Biochemist: The target is a DUF2191 domain-containing protein from Verrucomicrobiota, possibly just one domain of it. Its largely helical site mixes charged side chains with exposed hydrophobic ones, so an antibody Fv must cover the greasy parts without stranding the charges.

The target sequence is: MSITLEVDDEVLSHLPLGPGERERHMRIELATRYYAKRWLTFGRAAVMADLDRLAFACELVERGIPRDYGLTEAMEDIADARG

The starting Fv is: VH: QVQLQESGPGLVKPSETLSLTCTVSGGSISIRDIDWGWIRQPPGKGLEWIGSIDYSGAAFYNPSLKSRVTISVDTSKNQFSLKMNSMTAADTAVYYCARDLMGADVRRGRIIGNLFDYWGQGTLVTVSS VL: QSALTQPPSVSGAPGQRVAISCTGSSANISPGILMHWYQQLPRTAPKLLIYGSSNRPSGVPDRFSGSQSGTSASLVITGLQPEDEADYFCQSVDSSNSALVFGTGTKVTVL

Computed backbone of the complex, before any changes:
């Protein structure tokens, strides 16, 4: 089951987005926010945004949203495995 | 320390389905922002990414294989699995599981992309009558 | 074609410098799409050698270095050692189809 949100057209007219851009932009904003709130995993948020992993990562970077488990932590794990 | 180990049959008949399992030990599979991938290598040839999955079940596949591949995860067993339908001789390869990471340099606005930092030892799957 | 092309083989004497090229397209090598490199010793799994174009994981000797410019990437081994005899693969993502893509592979032979 999916949901549909209705937003007042007057409110939407104040956004710097063309009518064809609004739904996609709102979907990405929700997905990145829910990822940032730790409600969704990276993969689930990417699916919600209708984006591939690379594209969703770019949207997170653009918004300044860090990932929980980054490359620094992964490289520390590699060092531990060797030591 | 995280270790990955592939298990499954080494011989598959043409047209049948390959089923492989990767067991993760030394750490949990249920880590946010970690993906778990399958990669194969035909003997004497290069590497081909098959697909990756996170612990919530969100999966991403190589478009060239997507129609016949399913990757799944079982967090209670700390395992993830590969099923590949309609096997042919061209699918004979060493199959690896690996940990799939994406890094970012937020200060520079760059995506380091997906990379594979831990690999299993690999298991040879031969497709033969 | 989204393939990452590498020379099939390169060789050098111990102590020499060898370089391995990896050539693609703007869809898989660009300022926003960084290259990774793997070393595969005979009959073993690949091992991450270089990530993010030029970074070495802990435990990788500093004689291995990477760089990337335009639609090409390069792995350089200085002070070549017998244990460096292996296959080397570059890897990135193809932004046109979202596939993770490996290069064709290069066998390094130590003479």
């Amino acid at each position: 089951m999916s949901i549909t949100l209705e937003v007042d057209d007057e409110v939407l007219s104040h956004l710097p987005l063309g009518p064809g851009e609004r739904e996609r932009h709102m979907r990405i904003e929700l997905a990145t926010r829910y990822y940032a709130k730790r409600w969704l995993t990276f993969g689930r948020a990417a699916v919600m945004a209708d984006l591939d992993r690379l594209a969703f990562a770019c949207e997170l970077v653009e918004r300044g949203i860090p990932r929980d488990y980054g490359l620094t932590e992964a490289m520390e794990d590699i060092a531990d495995a060797r030591g | 320390q995280v270790q990955l180990q592939e298990s499954g049959p080494g011989l598959v008949k043409p047209s049948e389905t390959l089923s492989l399992t990767c067991t993760v030990s030394g750490g949990s599979i249920s880590i946010r922002d970690i993906d778990w991938g399958w990669i194969r290598q035909p003997p004497g040839k290069g590497l081909e990414w098959i697909g990756s999955i996170d612990y919530s079940g969100a999966a991403f596949y190589n478009p060239s294989l997507k129609s016949r591949v399913t990757i799944s995860v079982d967090t209670s067993k700390n395992q993830f699995s590969l099923k590949m339908n309609s096997m042919t001789a061209a699918d004979t390869a060493v199959y690896y599981c690996a940990r799939d990471l994406m890094g970012a340099d937020v200060r520079r606005g760059r995506i380091i992309g997906n990379l594979f930092d831990y690999w299993g030892q690999g298991t040879l799957v031969t497709v033969s009558s | 074609q989204s393939a990452l092309t590498q020379p099939p083989s390169v060789s050098g004497a111990p102590g020499q410098r060898v370089a391995i090229s990896c050539t693609g397209s703007s869809a898989n090598i660009s300022p926003g799409i960084l290259m990774h490199w793997y070393q595969q010793l005979p009959r073993t799994a690949p091992k991450l050698l270089i990530y993010g174009s030029s970074n070495r994981p802990s435990g990788v000797p500093d004689r291995f270095s990477g760089s990337q410019s335009g639609t090409s990437a390069s792995l350089v081994i200085t002070g070549l050692q017998p244990e460096d005899e292996a296959d080397y693969f570059c890897q990135s993502v193809d932004s046109s189809n979202s596939a993770l893509v490996f290069g064709t592979g290069t066998k390094v032979t130590v003479l």

Structural biologist: Every structure and outcome here is computed, not measured. Numbering runs sequentially along each chain, not by an antibody scheme.

Biochemist: Heavy-chain R32, in CDR-H1, forms a salt bridge with target D68, lies against target Y35 and R38, and hydrogen-bonds to the backbone of Y35 and L40. Does R32Y sacrifice binding strength?

Structural biologist: No, predicted strength is preserved. Tyrosine keeps the backbone bonds and adds contact with target T41. Losing the salt bridge may be offset by removing a positive charge beside R38. The starting design remains the running best.

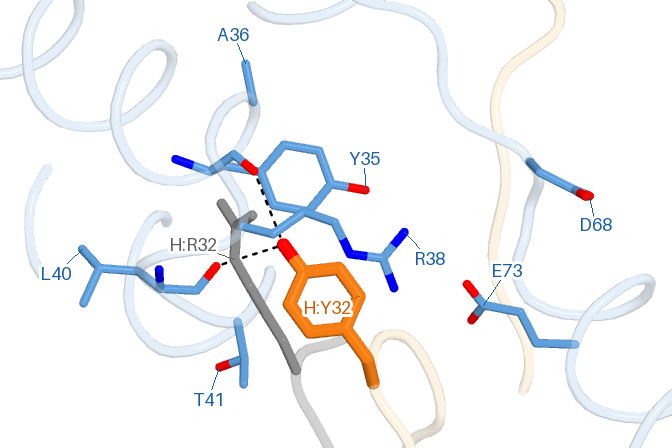
Heavy-chain R32Y near target Y35, R38, L40 and D68, with the old side chain gray, the new one orange and target residues blue. Throughout, dashed lines are the polar contacts of just the one model drawn; the discussion ignores those that don't recur across predictions.

Biochemist: Heavy-chain D33 hydrogen-bonds to target Y35 and the backbone of D68, and contacts R67. Is complex formation favoured or disfavoured by D33G?

Structural biologist: Neither, in the prediction, so aspartate stays. Glycine retains only a bond from its backbone to target R67, but shedding a negative charge near D68 may compensate.

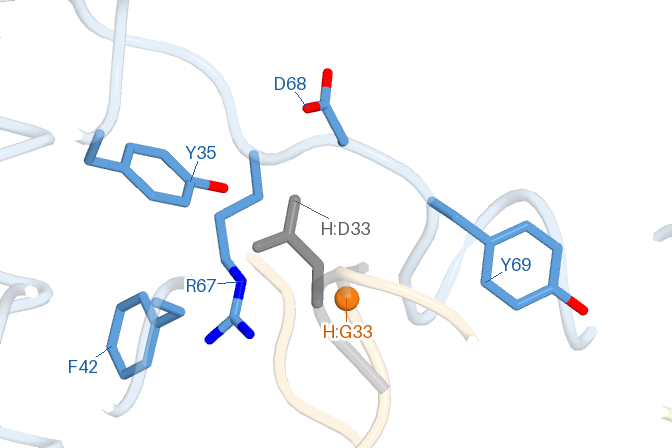
Heavy-chain D33G with target Y35, R67 and D68.

Biochemist: Heavy-chain A58, in CDR-H2, rests against target G43 and R44. Does A58S reduce binding?

Structural biologist: Yes, it reduces predicted binding, and alanine stays. Serine touches G43 but not R44, and nearby heavy-chain S56 loses its side-chain hydrogen bond to R44. A hydroxyl probably disturbs a close fit that suits a methyl group.

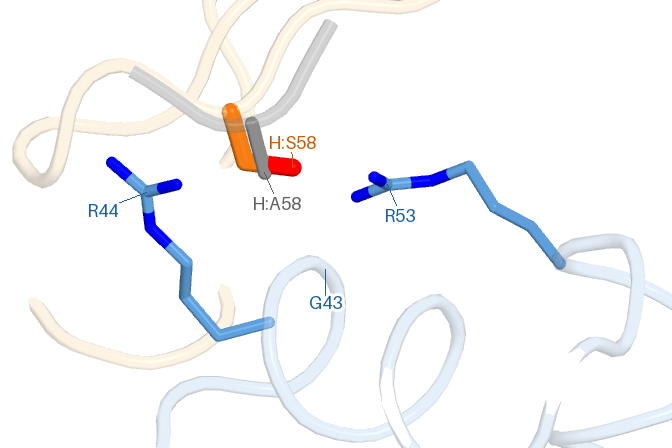
Heavy-chain A58S with target G43, R44 and R53.

Biochemist: Light-chain Y51, a framework residue, lies against target L71 and M75. Does Y51L cost binding strength?

Structural biologist: No, modelled strength is preserved. Leucine only grazes M75, and light-chain P57 loses contact with it too, suggesting that this packing contributes little. Tyrosine stays.

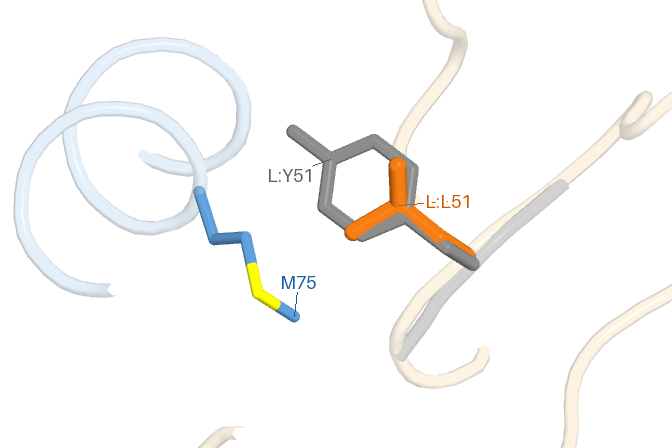
Light-chain Y51L beside target M75, with the old binder laid onto the new pose.

Biochemist: Heavy-chain N114, in CDR-H3, just brushes target R53. Is the complex favoured or disfavoured by N114V?

Structural biologist: Neither; predicted formation is unaffected, and the edit is dropped. Valine sits more fully against R53, but that arginine already pairs with heavy-chain D35 and D100, so extra nonpolar contact may add little.

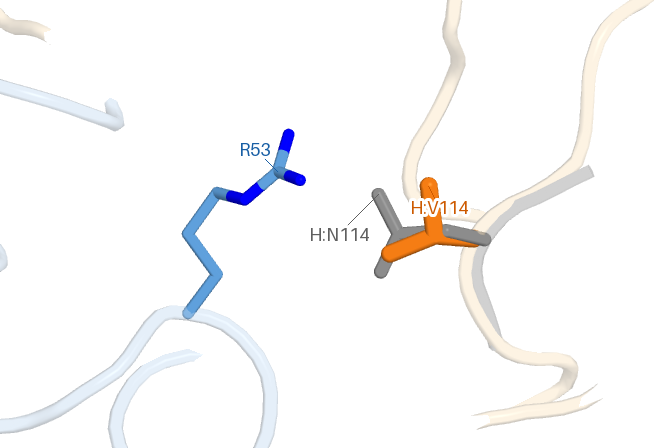
Heavy-chain N114V beside target R53.

Biochemist: Heavy-chain V106, in the same loop, hardly reaches target G64. Does V106W reduce binding?

Structural biologist: No, computed binding holds. Tryptophan spreads across target V61, I65, P66 and R67, and the contacts don't explain why that brings no gain. The running best is unchanged.

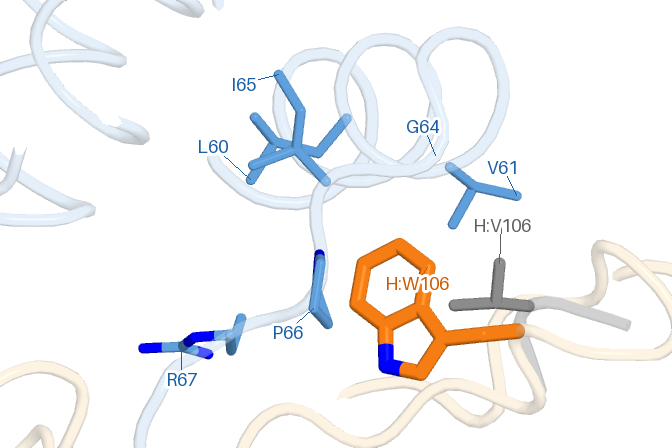
Heavy-chain V106W with target V61, G64, I65, P66 and R67.

Biochemist: Heavy-chain L101, also in CDR-H3, contacts target A74. Does L101V sacrifice strength?

Structural biologist: No, predicted strength improves, and this mutant becomes the running best. Valine itself merely skims target L71. Elsewhere, heavy-chain R99 gains a hydrogen bond to target Y69, heavy-chain R32 a backbone bond to target F42, and heavy-chain F60 a contact with target V47, although heavy-chain M102 loses its backbone bond to target R67. The shorter side chain may let the surrounding loops settle better.

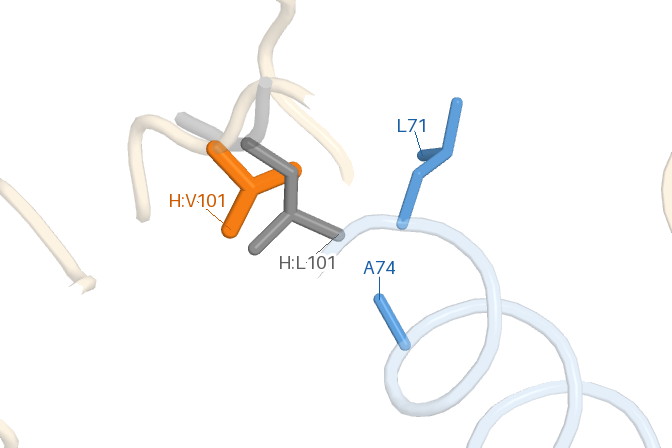
Heavy-chain L101V with target L71 and A74.

Biochemist: Heavy-chain R107, in CDR-H3, has no lasting contact with the target. Is the complex favoured or disfavoured by R107E?

Structural biologist: Neither, as modelled. Glutamate finds no partner either, so the charge is probably too remote to matter. Arginine stays.

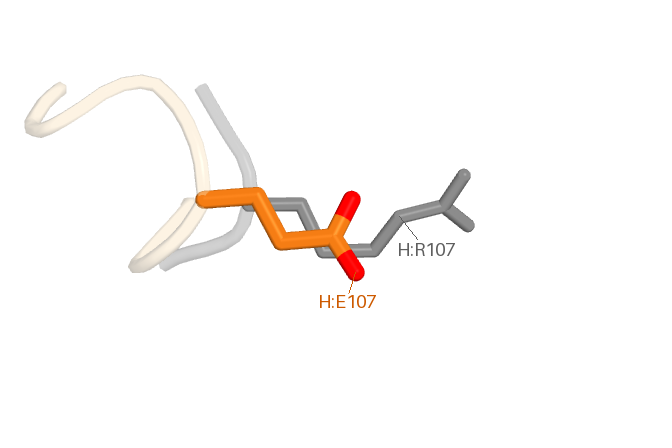
Heavy-chain R107E, with no target residue close enough to be drawn.

Biochemist: Heavy-chain G103, in CDR-H3, only grazes target L71. Does G103L reduce binding?

Structural biologist: No, it increases predicted binding, and the running best now carries both L101V and G103L. Leucine lies against target Y69 and A74. Heavy-chain V101 now meets Y69 too, while heavy-chain I31 leaves it, and heavy-chain M102 regains its bond to target R67. The likely benefit is filling a hydrophobic space that glycine leaves empty.

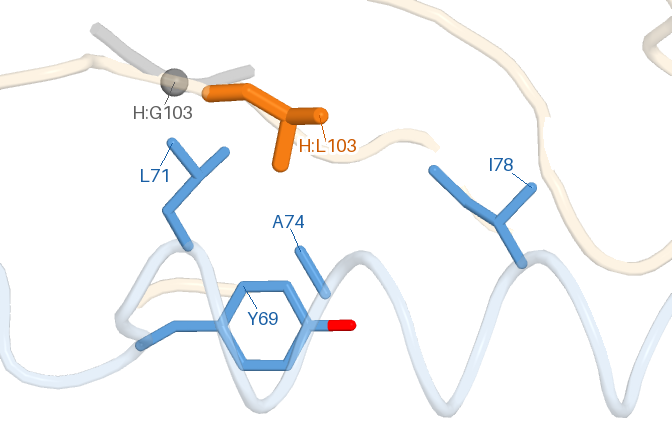
Heavy-chain G103L with target Y69, L71, A74 and I78.

Biochemist: Next door, heavy-chain A104 lightly touches target R67 and L71. Does A104I sacrifice strength?

Structural biologist: No, expected strength is preserved. Isoleucine reaches target V61 and R67, so there seems to be room for bulk but no reward for it. Alanine stays.

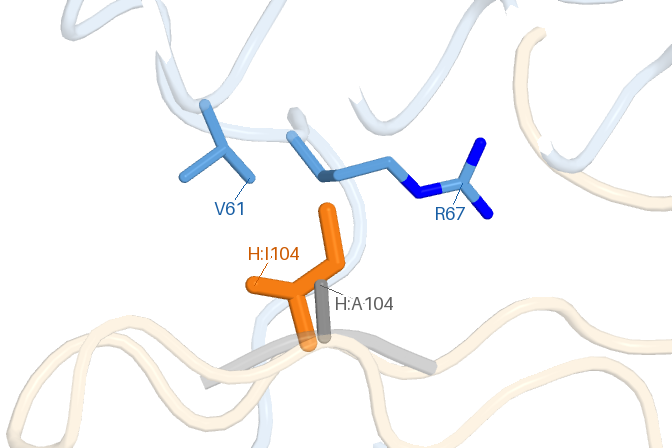
Heavy-chain A104I with target V61 and R67.

Biochemist: Heavy-chain M102 lies against target R53, A57 and R67, with that backbone bond to R67. Is the complex favoured or disfavoured by M102L?

Structural biologist: Neither; predicted formation is unaffected. Leucine keeps those contacts and adds target F42, suggesting that a similarly sized nonpolar side chain does the same job. Methionine stays.

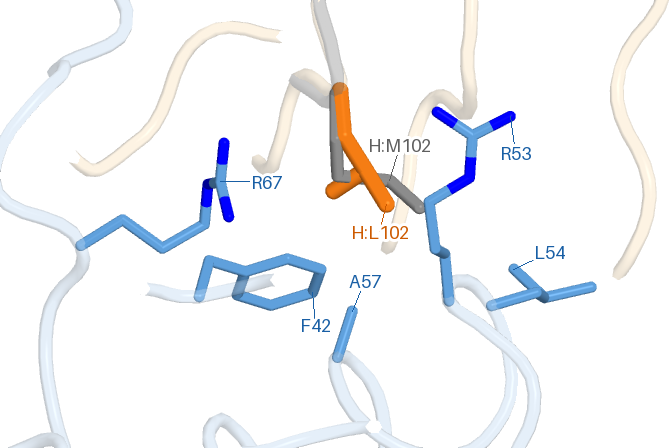
Heavy-chain M102L with target F42, R53, A57 and R67.

Biochemist: In the running best, light-chain Y51 now rests on target I78. Does Y51W reduce binding?

Structural biologist: No, modelled binding holds, and tyrosine stays. Tryptophan covers target M75 as well as I78, while light-chain I33 and K47 lose packing against target L54 and R82, respectively. With leucine also neutral earlier, the position seems to accept a range of hydrophobic sizes.

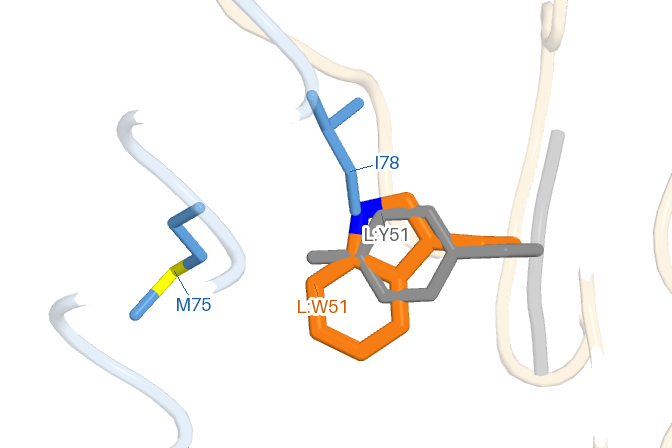
Light-chain Y51W with target M75 and I78.

Biochemist: Light-chain S53, in CDR-L2, makes no consistent target contact. Does S53G cost strength?

Structural biologist: No, computed strength is preserved. Glycine also stays clear of the target, so there is presumably little to gain or lose. The edit isn't kept.

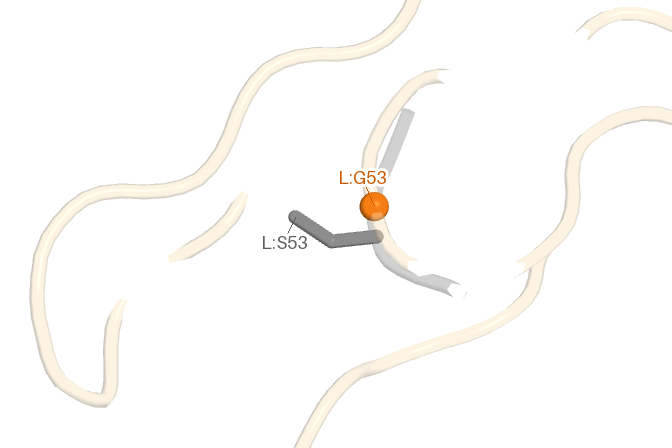
Light-chain S53G, with no target residue near enough to be drawn.

Biochemist: Heavy-chain L103 sits against target Y69 and A74. Is the complex favoured or disfavoured by L103I?

Structural biologist: Neither, by prediction, so leucine stays. Isoleucine keeps A74 but loses Y69, and heavy-chain I112 slips off target L71. Hydrophobic bulk beside A74 may therefore matter more than its exact shape.

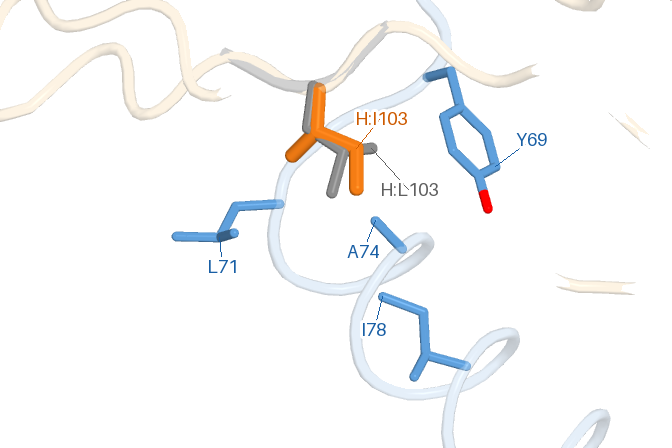
Heavy-chain L103I with target Y69, L71, A74 and I78.

Biochemist: Light-chain S58, in CDR-L2, only brushes target A79 and R82 in the running best. Does S58D reduce binding?

Structural biologist: No, predicted binding holds. Aspartate touches them just as faintly and forms no salt bridge with R82, which probably explains the lack of effect. Serine stays.

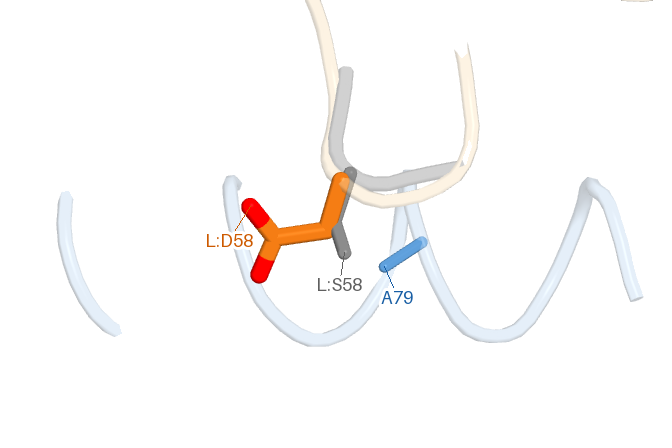
Light-chain S58D beside target A79.

Biochemist: Which design comes out best overall?

Structural biologist: The one carrying heavy-chain L101V and G103L. Its interface is modelled with confidence, and its predicted binding is far better than the starting design's.

Its sequence is: VH: QVQLQESGPGLVKPSETLSLTCTVSGGSISIRDIDWGWIRQPPGKGLEWIGSIDYSGAAFYNPSLKSRVTISVDTSKNQFSLKMNSMTAADTAVYYCARDVMLADVRRGRIIGNLFDYWGQGTLVTVSS VL: QSALTQPPSVSGAPGQRVAISCTGSSANISPGILMHWYQQLPRTAPKLLIYGSSNRPSGVPDRFSGSQSGTSASLVITGLQPEDEADYFCQSVDSSNSALVFGTGTKVTVL

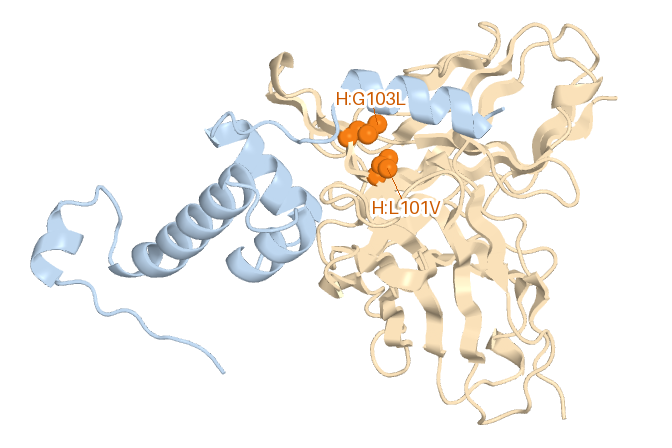
The whole final complex, with the target pale blue, the binder pale orange and side chains that differ from the start as orange spheres.

Biochemist: So what does this target want from a binder?

Structural biologist: The predictions favour a well-fitted hydrophobic CDR-H3. On the heavy chain, that means valine rather than leucine at 101, methionine or leucine at 102 against target R53, A57 and R67, and leucine or isoleucine at 103 beside target A74. Heavy-chain I111 and I112 extend that surface over target L54, V61 and L71.

Polar contacts surround it: heavy-chain D35 and D100 pair with target R53, heavy-chain R99 with target D77, and heavy-chain D54 and S56 hydrogen-bond around target T41 to R44. These, like I111 and I112, are never edited, so their importance is inferred from the models alone.

The predictions favour keeping alanine at heavy-chain 58, and avoiding serine there or glycine at heavy-chain 103. They show no reward for extra bulk at heavy-chain 104 and 106 or light-chain 51, or for charge changes at heavy-chain 107 and light-chain 58.